Target, a globin domain-containing protein from a Planctomycetaceae bacterium: MDISASVPAIMSSKGCIIERFYDRMFAEHPELRRHFTNRDMRIQASMLTVALASVEAYYSHHFPATEHYLKVLGNRHFHEGVRPEDYPKFQTALLETLEDFFGDQWQPDLARQWKEALELAVQTMLEGYHKVYTM

Starting binder: MKEIKKKLKKMVKLMKELNSEKNDVNSYYIKSFEKAIKKGDGFKDKEDAIEAYAYQVERYKDYLDEEGQKKVDKIIKLAKEIIELLKQ

Backbone model:
């Protein structure tokens, strides 16, 4: 199973995976809860679930529009106080969550593709940190 | 051009109906397409965005309920029709 084939499986979980991701991330990094004060975590899980489709889309197809979206998202994170050093914590927790979810299907090629896709998305978001965007 | 605008308006209406969960990706593309609709031109410049959105909405289709999945199917059909018209 490659990264493109894995996305429908993630989506069929109806957000269960992403709820587990937030539980894991906050258990490992309690200080990150500060970025989610007064947020509805069910909405946050939905937003991230859908954003994973954009992460895969950019990795697989390099759509210019998806690149622009990721840069806009990065700029928003900067204004919300997310620091570049926060991203490795998100990436590790998310990859661990995907590994647990896929179990035996989490083969080396799938793991490498998700790691590369997340690294690319983070690099792209960081490129947006200090820019001004129009849609 | 008149037909592309009409189809894009229909597509955006369906996209807004899907956005009841405040989907950030969806909101980004709604804003982008609304700018082209208001301006009445620049639809060719949106070809990439329409393709990217259609790909992404299909990727997360299974996250949605049955009603949402039907809306996604209509959105993808409209997106393909717009892309075909832009190639003429």
């Amino acid at each position: 199973m490659d990264i493109s084939a894995s996305v429908p499986a993630i989506m069929s979980s109806k957000g269960c995976i992403i709820e587990r991701f937030y539980d894991r991330m906050f258990a490992e990094h309690p200080e990150l809860r500060r970025h989610f004060t007064n947020r509805d975590m069910r909405i946050q899980a939905s937003m991230l679930t859908v954003a994973l489709a954009s992460v895969e889309a950019y990795y697989s197809h390099h759509f210019p529009a998806t690149e622009h979206y990721l840069k806009v998202l990065g700029n928003r994170h900067f204004h919300e106080g997310v620091r570049p050093e926060d991203y490795p914590k998100f990436q590790t927790a998310l990859l661990e969550t995907l590994e647990d979810f896929f179990g035996d299907q989490w083969q080396p090629d799938l793991a490498r593709q998700w790691k590369e896709a997340l690294e690319l998305a983070v690099q792209t978001m960081l490129e947006g940190y200090h820019k001004v965007y129009t849609m | 051009m008149k037909e592309i605008k009409k189809k894009l308006k229909k597509m955006v209406k369906l996209m807004k109906e899907l956005n009841s969960e405040k989907n950030d990706v969806n909101s980004y593309y709604i804003k982008s397409f609304e700018k082209a609709i208001k301006k009445g031109d620049g639809f060719k410049d949106k070809e990439d965005a329409i393709e990217a959105y259609a790909y992404q909405v299909e990727r997360y289709k299974d996250y949605l309920d049955e009603e949402g999945q039907k809306k996604v199917d209509k959105i993808i059909k409209l997106a393909k029709e717009i892309i075909e018209l832009l190639k003429q």

All structures and binding effects here are predicted by computation, not measured in experiments.

## Mutant 1

The starting binder, the first baseline, takes glutamate 21 to aspartate, lysine 35 to aspartate, tyrosine 55 to glutamate and leucine 64 to phenylalanine. Tyr55 lies against target Glu56, Ala57, His61 and Phe63, and Lys35 hydrogen-bonds to target Met135.

The mutant ranks far worse. Of the tyrosine's partners, Glu55 keeps only Phe63, though it adds a bond to target Thr66. Asp35 loses the Met135 bond. Replacing a broad ring with an acid near target Glu56 plausibly contributes.

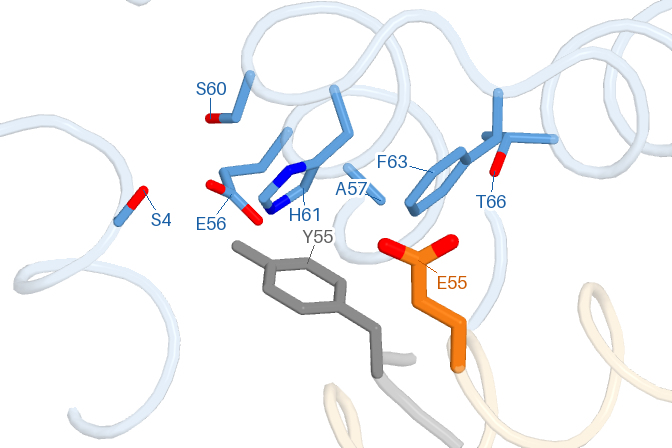
Tyrosine 55 to glutamate near target Glu56, His61 and Phe63, with the old side chain gray, the new orange and target residues blue. The close-ups each come from a single predicted structure, whose polar contacts are dashed; the text goes by what most predictions agree on, which may be fewer bonds.

## Mutant 2

The mutations are lysine 22 to serine, alanine 49 to methionine, aspartate 62 to glutamate and tyrosine 63 to phenylalanine. Tyr63 rests on target Met11, Lys14 and Thr49 and hydrogen-bonds to Ser46.

By the model, binding is less likely. Phe63 retains most of the packing but loses target Ser46. The missing hydroxyl may matter, as may Met49, which now presses on target Ala65 while binder Asp48 loses its bond there.

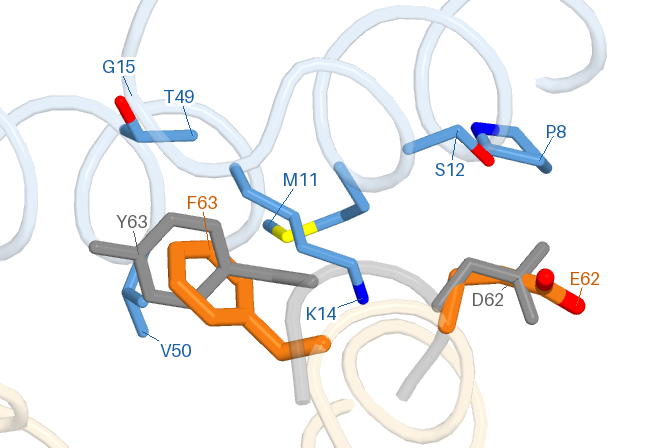
Tyrosine 63 to phenylalanine and aspartate 62 to glutamate, near target Met11 and Lys14.

## Mutant 3

This mutant combines tyrosine 28 to glutamine, aspartate 48 to proline, glutamine 56 to asparagine and tyrosine 63 to aspartate. The original residues hydrogen-bond to target His68, Ala65, Ser54 and Ser46, respectively.

It ranks far worse, with no reliable bound arrangement. Removing two aromatic rings probably costs substantial packing.

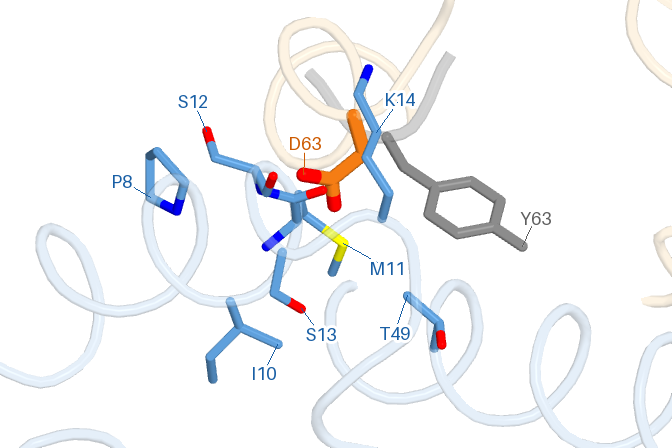
Tyrosine 63 to aspartate, overlaid on the baseline pose near target Met11 and Lys14.

## Mutant 4

The sole mutation is aspartate 62 to serine. Asp62 touches target Met11, and its backbone bonds to target Lys14.

The ranking is about the same, and the baseline stays. Ser62 keeps the backbone bond without the Met11 contact, suggesting that the acidic side chain is dispensable.

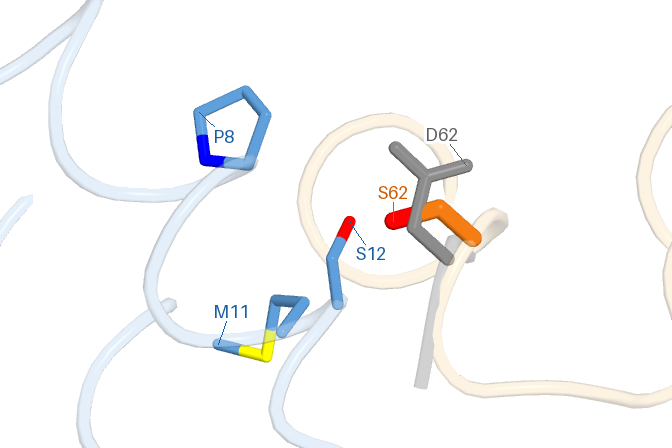
Aspartate 62 to serine beside target Pro8, Met11 and Ser12.

## Mutant 5

The binder takes glutamate 21 to arginine, alanine 52 to valine, arginine 59 to leucine and tyrosine 63 to arginine. Ala52 meets target Phe63, Arg59 meets target Ser4 and Pro8, and Tyr63 covers target Met11.

The model finds binding far less likely and cannot place the binder with confidence. Leucine's side chain cannot hydrogen-bond to Ser4, and arginine may fit the tyrosine's partly hydrophobic site poorly.

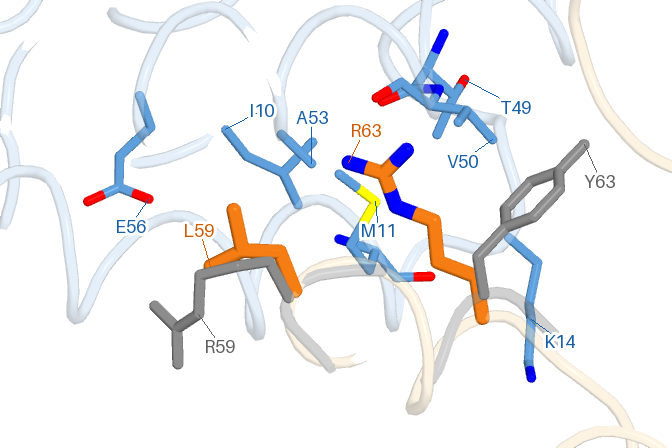
Arginine 59 to leucine and tyrosine 63 to arginine, overlaid on the baseline pose near target Met11, Lys14 and Glu56.

## Mutant 6

Next come lysine 35 to glutamate, glutamine 56 to alanine, arginine 59 to alanine and tyrosine 63 to lysine. These positions bond to target Met135, Ser54, Ser4 and Ser46, respectively.

The combination ranks far worse, and its placement is uncertain. The alanines cannot supply those bonds, and Lys63 may be repelled by target Lys14.

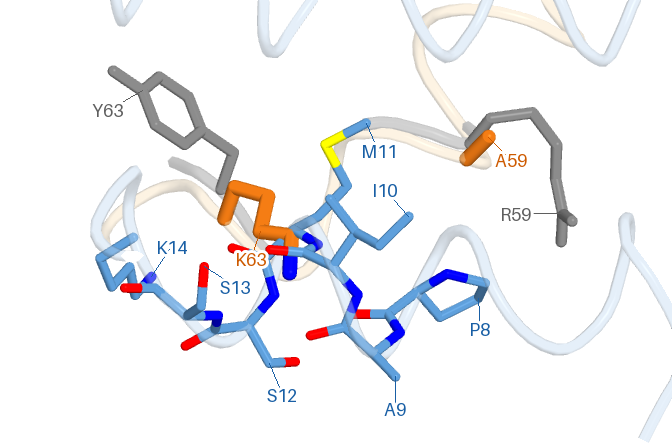
Arginine 59 to alanine and tyrosine 63 to lysine, overlaid on the baseline pose near target Pro8, Met11 and Lys14.

## Mutant 7

The mutations are aspartate 24 to glutamate, aspartate 48 to asparagine, glutamate 51 to arginine and aspartate 62 to lysine. Asp24 forms a salt bridge with target Arg76, Asp48 bonds to target Ala65, and Asp62 to target Lys14.

Predicted binding is far less likely. The first two interactions survive, but Lys62 makes no lasting contact. The set adds considerable positive charge, which may be unwelcome near target Lys14.

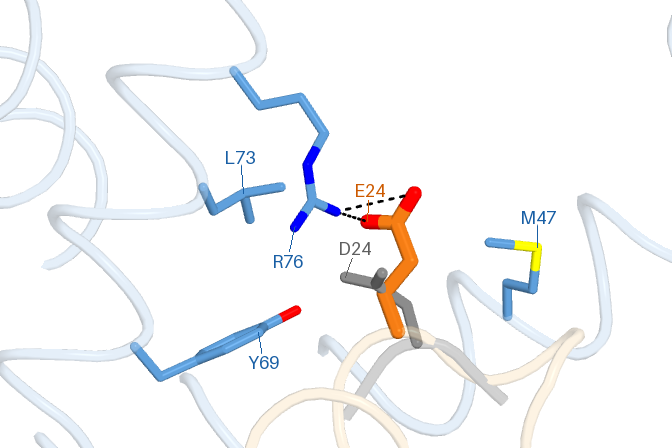
Aspartate 24 to glutamate near target Met47 and Arg76.

## Mutant 8

This mutant carries aspartate 24 to histidine, aspartate 48 to glutamate, tyrosine 55 to methionine and glutamine 69 to alanine. Asp24 pairs with target Arg76, while Tyr55 hydrogen-bonds to target Glu56.

It ranks far worse. His24 trades the salt bridge for a hydrogen bond, and Met55 reaches target His61 and Phe63 but loses Glu56 and Ala57. As in mutant 1, the tyrosine's combination of ring and hydroxyl seems hard to replace.

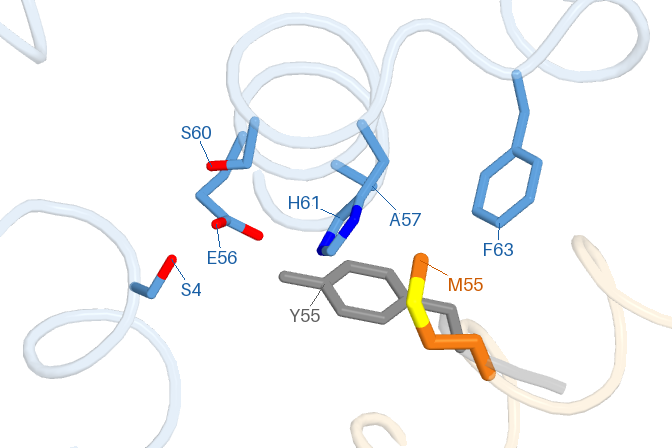
Tyrosine 55 to methionine among target Glu56, Ala57, His61 and Phe63.

## Mutant 9

The binder takes valine 25 to alanine, tyrosine 28 to lysine, lysine 35 to methionine and arginine 59 to methionine. Val25 and Tyr28 both lean on target Tyr69, while Lys35 and Arg59 bond to target Met135 and Ser4.

Binding becomes far less likely by the model, which yields no trustworthy complex. Simultaneous losses of hydrophobic surface and hydrogen bonds are a plausible cause.

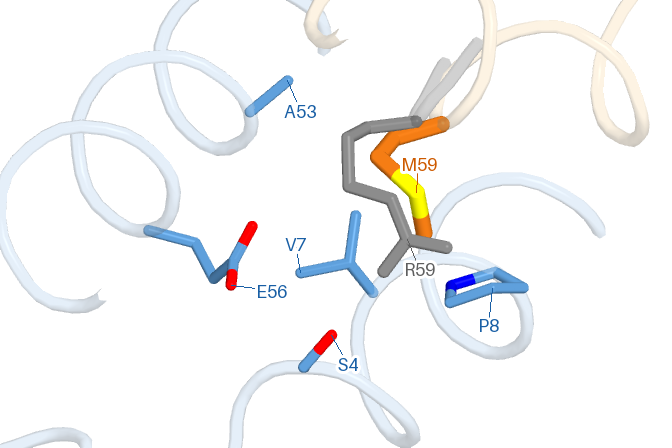
Arginine 59 to methionine, overlaid on the baseline pose near target Ser4 and Pro8.

## Mutant 10

Here the mutations are serine 32 to histidine, lysine 46 to valine and alanine 52 to methionine. Only Ala52 has a substantial contact, with target Phe63.

The result ranks far worse. Met52 still meets Phe63, but binder Gln56 loses target Ala57 and Thr66. Extra bulk at 52 may disturb the helix's close fit, although the other mutations could also be responsible.

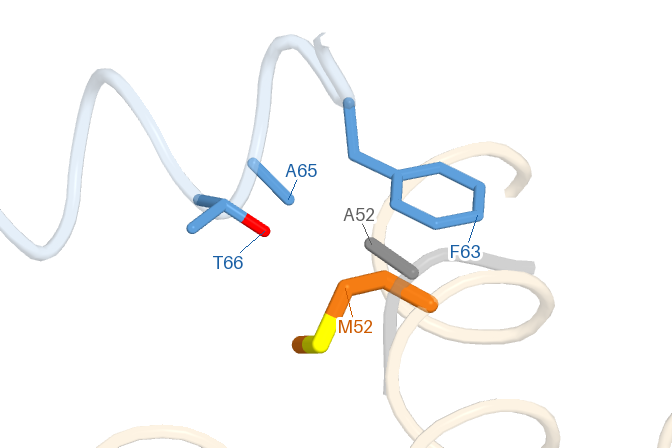
Alanine 52 to methionine beside target Phe63, Ala65 and Thr66.

## Mutant 11

Alanine 49 to glycine removes a binder methyl group that only grazes target Ala65.

The ranking is essentially unchanged, and the mutation is not kept. Gly49 is equally peripheral, so the methyl probably contributes little.

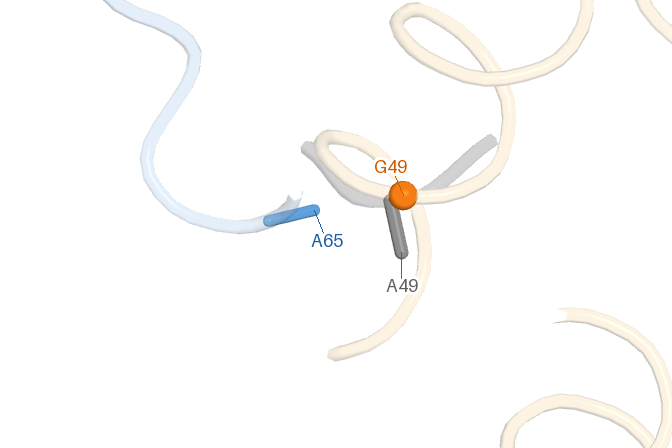
Alanine 49 to glycine beside target Ala65.

## Mutant 12

Lysine 31 to arginine alters a binder side chain resting on target Met135.

The model finds binding about as likely, so the starting design remains the baseline. Arg31 only brushes Met135, suggesting that this contact is minor.

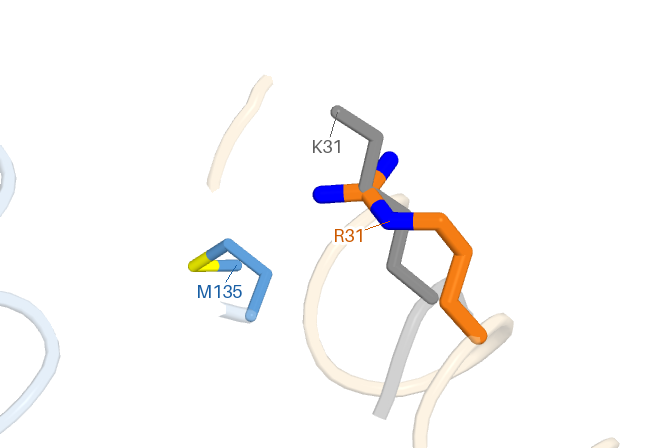
Lysine 31 to arginine beside target Met135.

## Mutant 13

The mutations are lysine 22 to asparagine, arginine 59 to lysine and aspartate 62 to serine. Lys22 skims target Met47, Arg59 engages target Ser4 and Pro8, and Asp62 meets target Met11 and Lys14.

This mutant ranks better and becomes the baseline. Lys59 keeps the arginine's contacts and adds target Val7, while Ser62 gains bonds to target Ser12 and the Pro8 backbone. Because Ser62 alone changes little, the benefit probably involves Lys59 or Asn22, perhaps in cooperation with the serine.

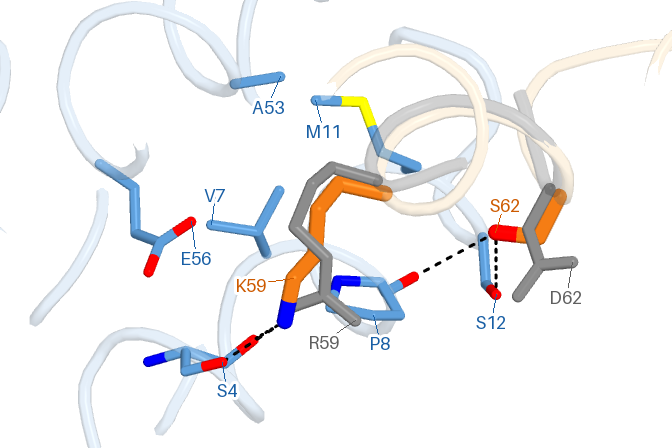
Arginine 59 to lysine and aspartate 62 to serine, along target Ser4, Val7, Pro8 and Ser12.

## Mutant 14

The new baseline takes glutamine 56 to methionine, lysine 59 to valine and leucine 64 to alanine. Gln56 bonds to target Ser54, Lys59 to target Ser4, and the Leu64 backbone to target Lys14.

Modelled binding is far less likely. All these bonds disappear, and Met56 scarcely reaches the target. Val59 touches target Val7 and Met11, but a short, branched residue may serve this helical position less well than lysine.

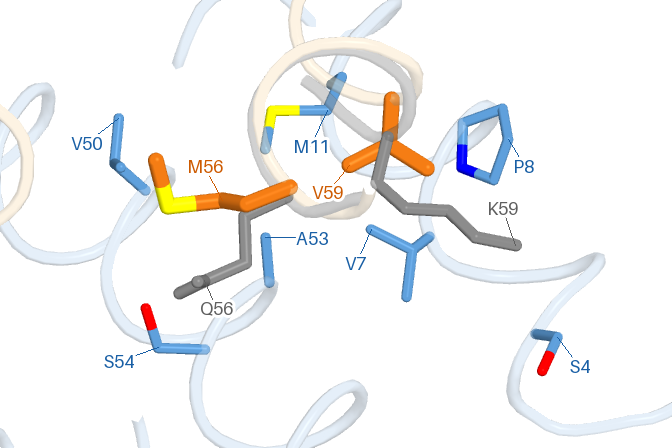
Lysine 59 to valine and glutamine 56 to methionine, near target Ser4, Val7 and Ser54.

## Mutant 15

The only mutation is aspartate 24 to glutamine. Asp24 touches target Met47, bonds to Tyr69 and forms a salt bridge with Arg76.

It ranks about level with the baseline and is not carried forward. Gln24 keeps Met47 and hydrogen-bonds to Arg76, so a negative charge appears unnecessary here.

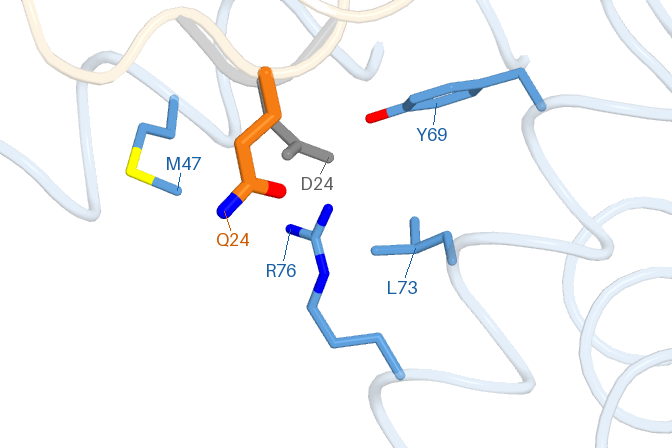
Aspartate 24 to glutamine near target Met47, Tyr69 and Arg76.

## Mutant 16

This mutant combines asparagine 22 to tyrosine, tyrosine 28 to serine and alanine 49 to glutamate. Tyr28 lies against target His68, Tyr69 and Met135, while the other two make only glancing contact.

It ranks far worse. Tyr22 finds target Ile43, but Ser28 has no persistent partner. Loss of the ring at 28 is a likely cause, consistent with mutants 3 and 9.

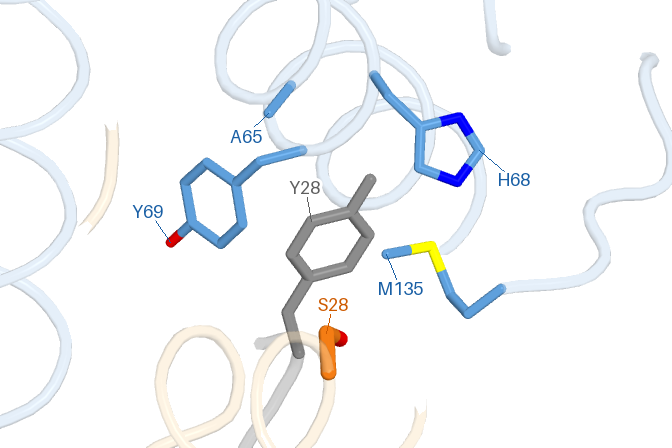
Tyrosine 28 to serine near target His68, Tyr69 and Met135.

## Mutant 17

The mutations are valine 25 to asparagine, tyrosine 28 to phenylalanine, glutamine 56 to isoleucine and tyrosine 60 to isoleucine. Val25 and Tyr60 both touch target Val50, while Tyr28 and Gln56 bond to target His68 and Ser54.

Binding is more likely by the model, and all four enter the baseline. Phe28 gives up the bond but keeps its packing and adds target Val72. Ile56 sits on target Ala53 and Ser54, and Ile60 on target Met11 and Thr49. In the binder loop, Asn25 keeps only Val50 and Asp24 disengages. A closer hydrophobic fit may outweigh the lost bonds, though no single mutation can be credited.

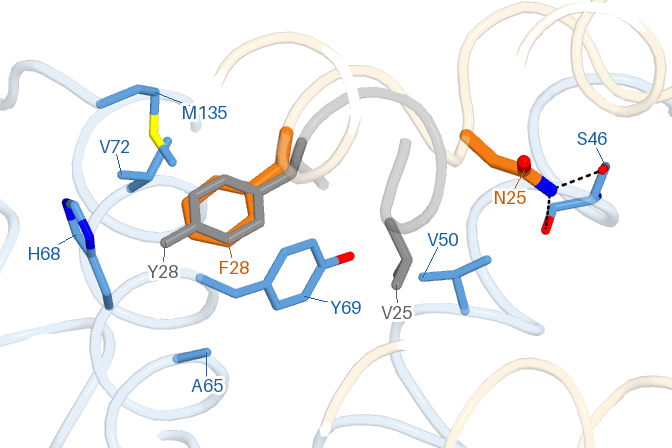
Tyrosine 28 to phenylalanine and valine 25 to asparagine, near target Val50, His68, Tyr69 and Val72.

## Mutant 18

Aspartate 24 to glutamine returns, now in a baseline where Asp24 has no stable target partner.

The mutant ranks better and is kept. Gln24 hydrogen-bonds to target Thr49 and the Ser46 backbone. Binder Asn23 gains a backbone bond to target Met47, and Ile56 adds target Val50 and Ala57. The contrast with mutant 15 suggests that the intervening mutations reposition the loop, bringing new partners within the longer side chain's reach.

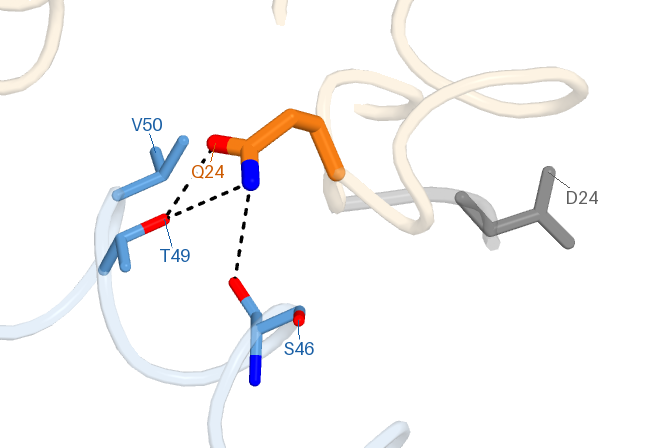
Aspartate 24 to glutamine near target Ser46 and Thr49, with the previous binder overlaid on the new pose.

## Final design

The best design carries the mutations of mutants 13, 17 and 18. It ranks far better than the start and has a confidently predicted interface.

Final binder: MKEIKKKLKKMVKLMKELNSENNQNNSFYIKSFEKAIKKGDGFKDKEDAIEAYAYIVEKIKSYLDEEGQKKVDKIIKLAKEIIELLKQ

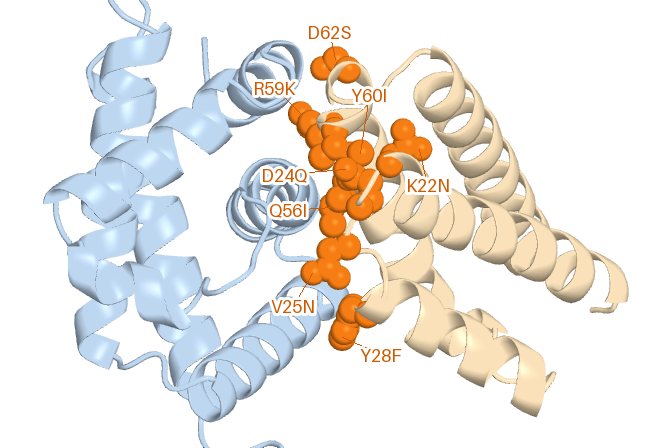
The final complex, with the target pale blue, the binder pale orange and side chains that differ from the start as orange spheres.

## What the predictions favor

One binder helix carries most of the interface. The predictions favor Tyr55 against target Glu56, His61 and Phe63, and Tyr63 against target Met11, Lys14 and Ser46, each supplying both packing and hydrogen bonds. Between them, isoleucines at 56 and 60 cover a largely hydrophobic surface. Lys59 offers a long hydrogen-bond donor to target Ser4, and small, polar Ser62 suits target Ser12. Earlier in the helix, Asp48 bonds to the target Ala65 backbone and compact Ala52 meets target Phe63.

Elsewhere, the favored binder has an aromatic ring at 28, facing target His68, Tyr69 and Val72, and a glutamine at 24, whose benefit depends on the surrounding mutations.

The predictions disfavor designs that remove the rings at binder positions 28, 55 or 63, enlarge 52, make 59 nonpolar or put lysine at 62. These warnings come from combined mutations, so each remains an inference.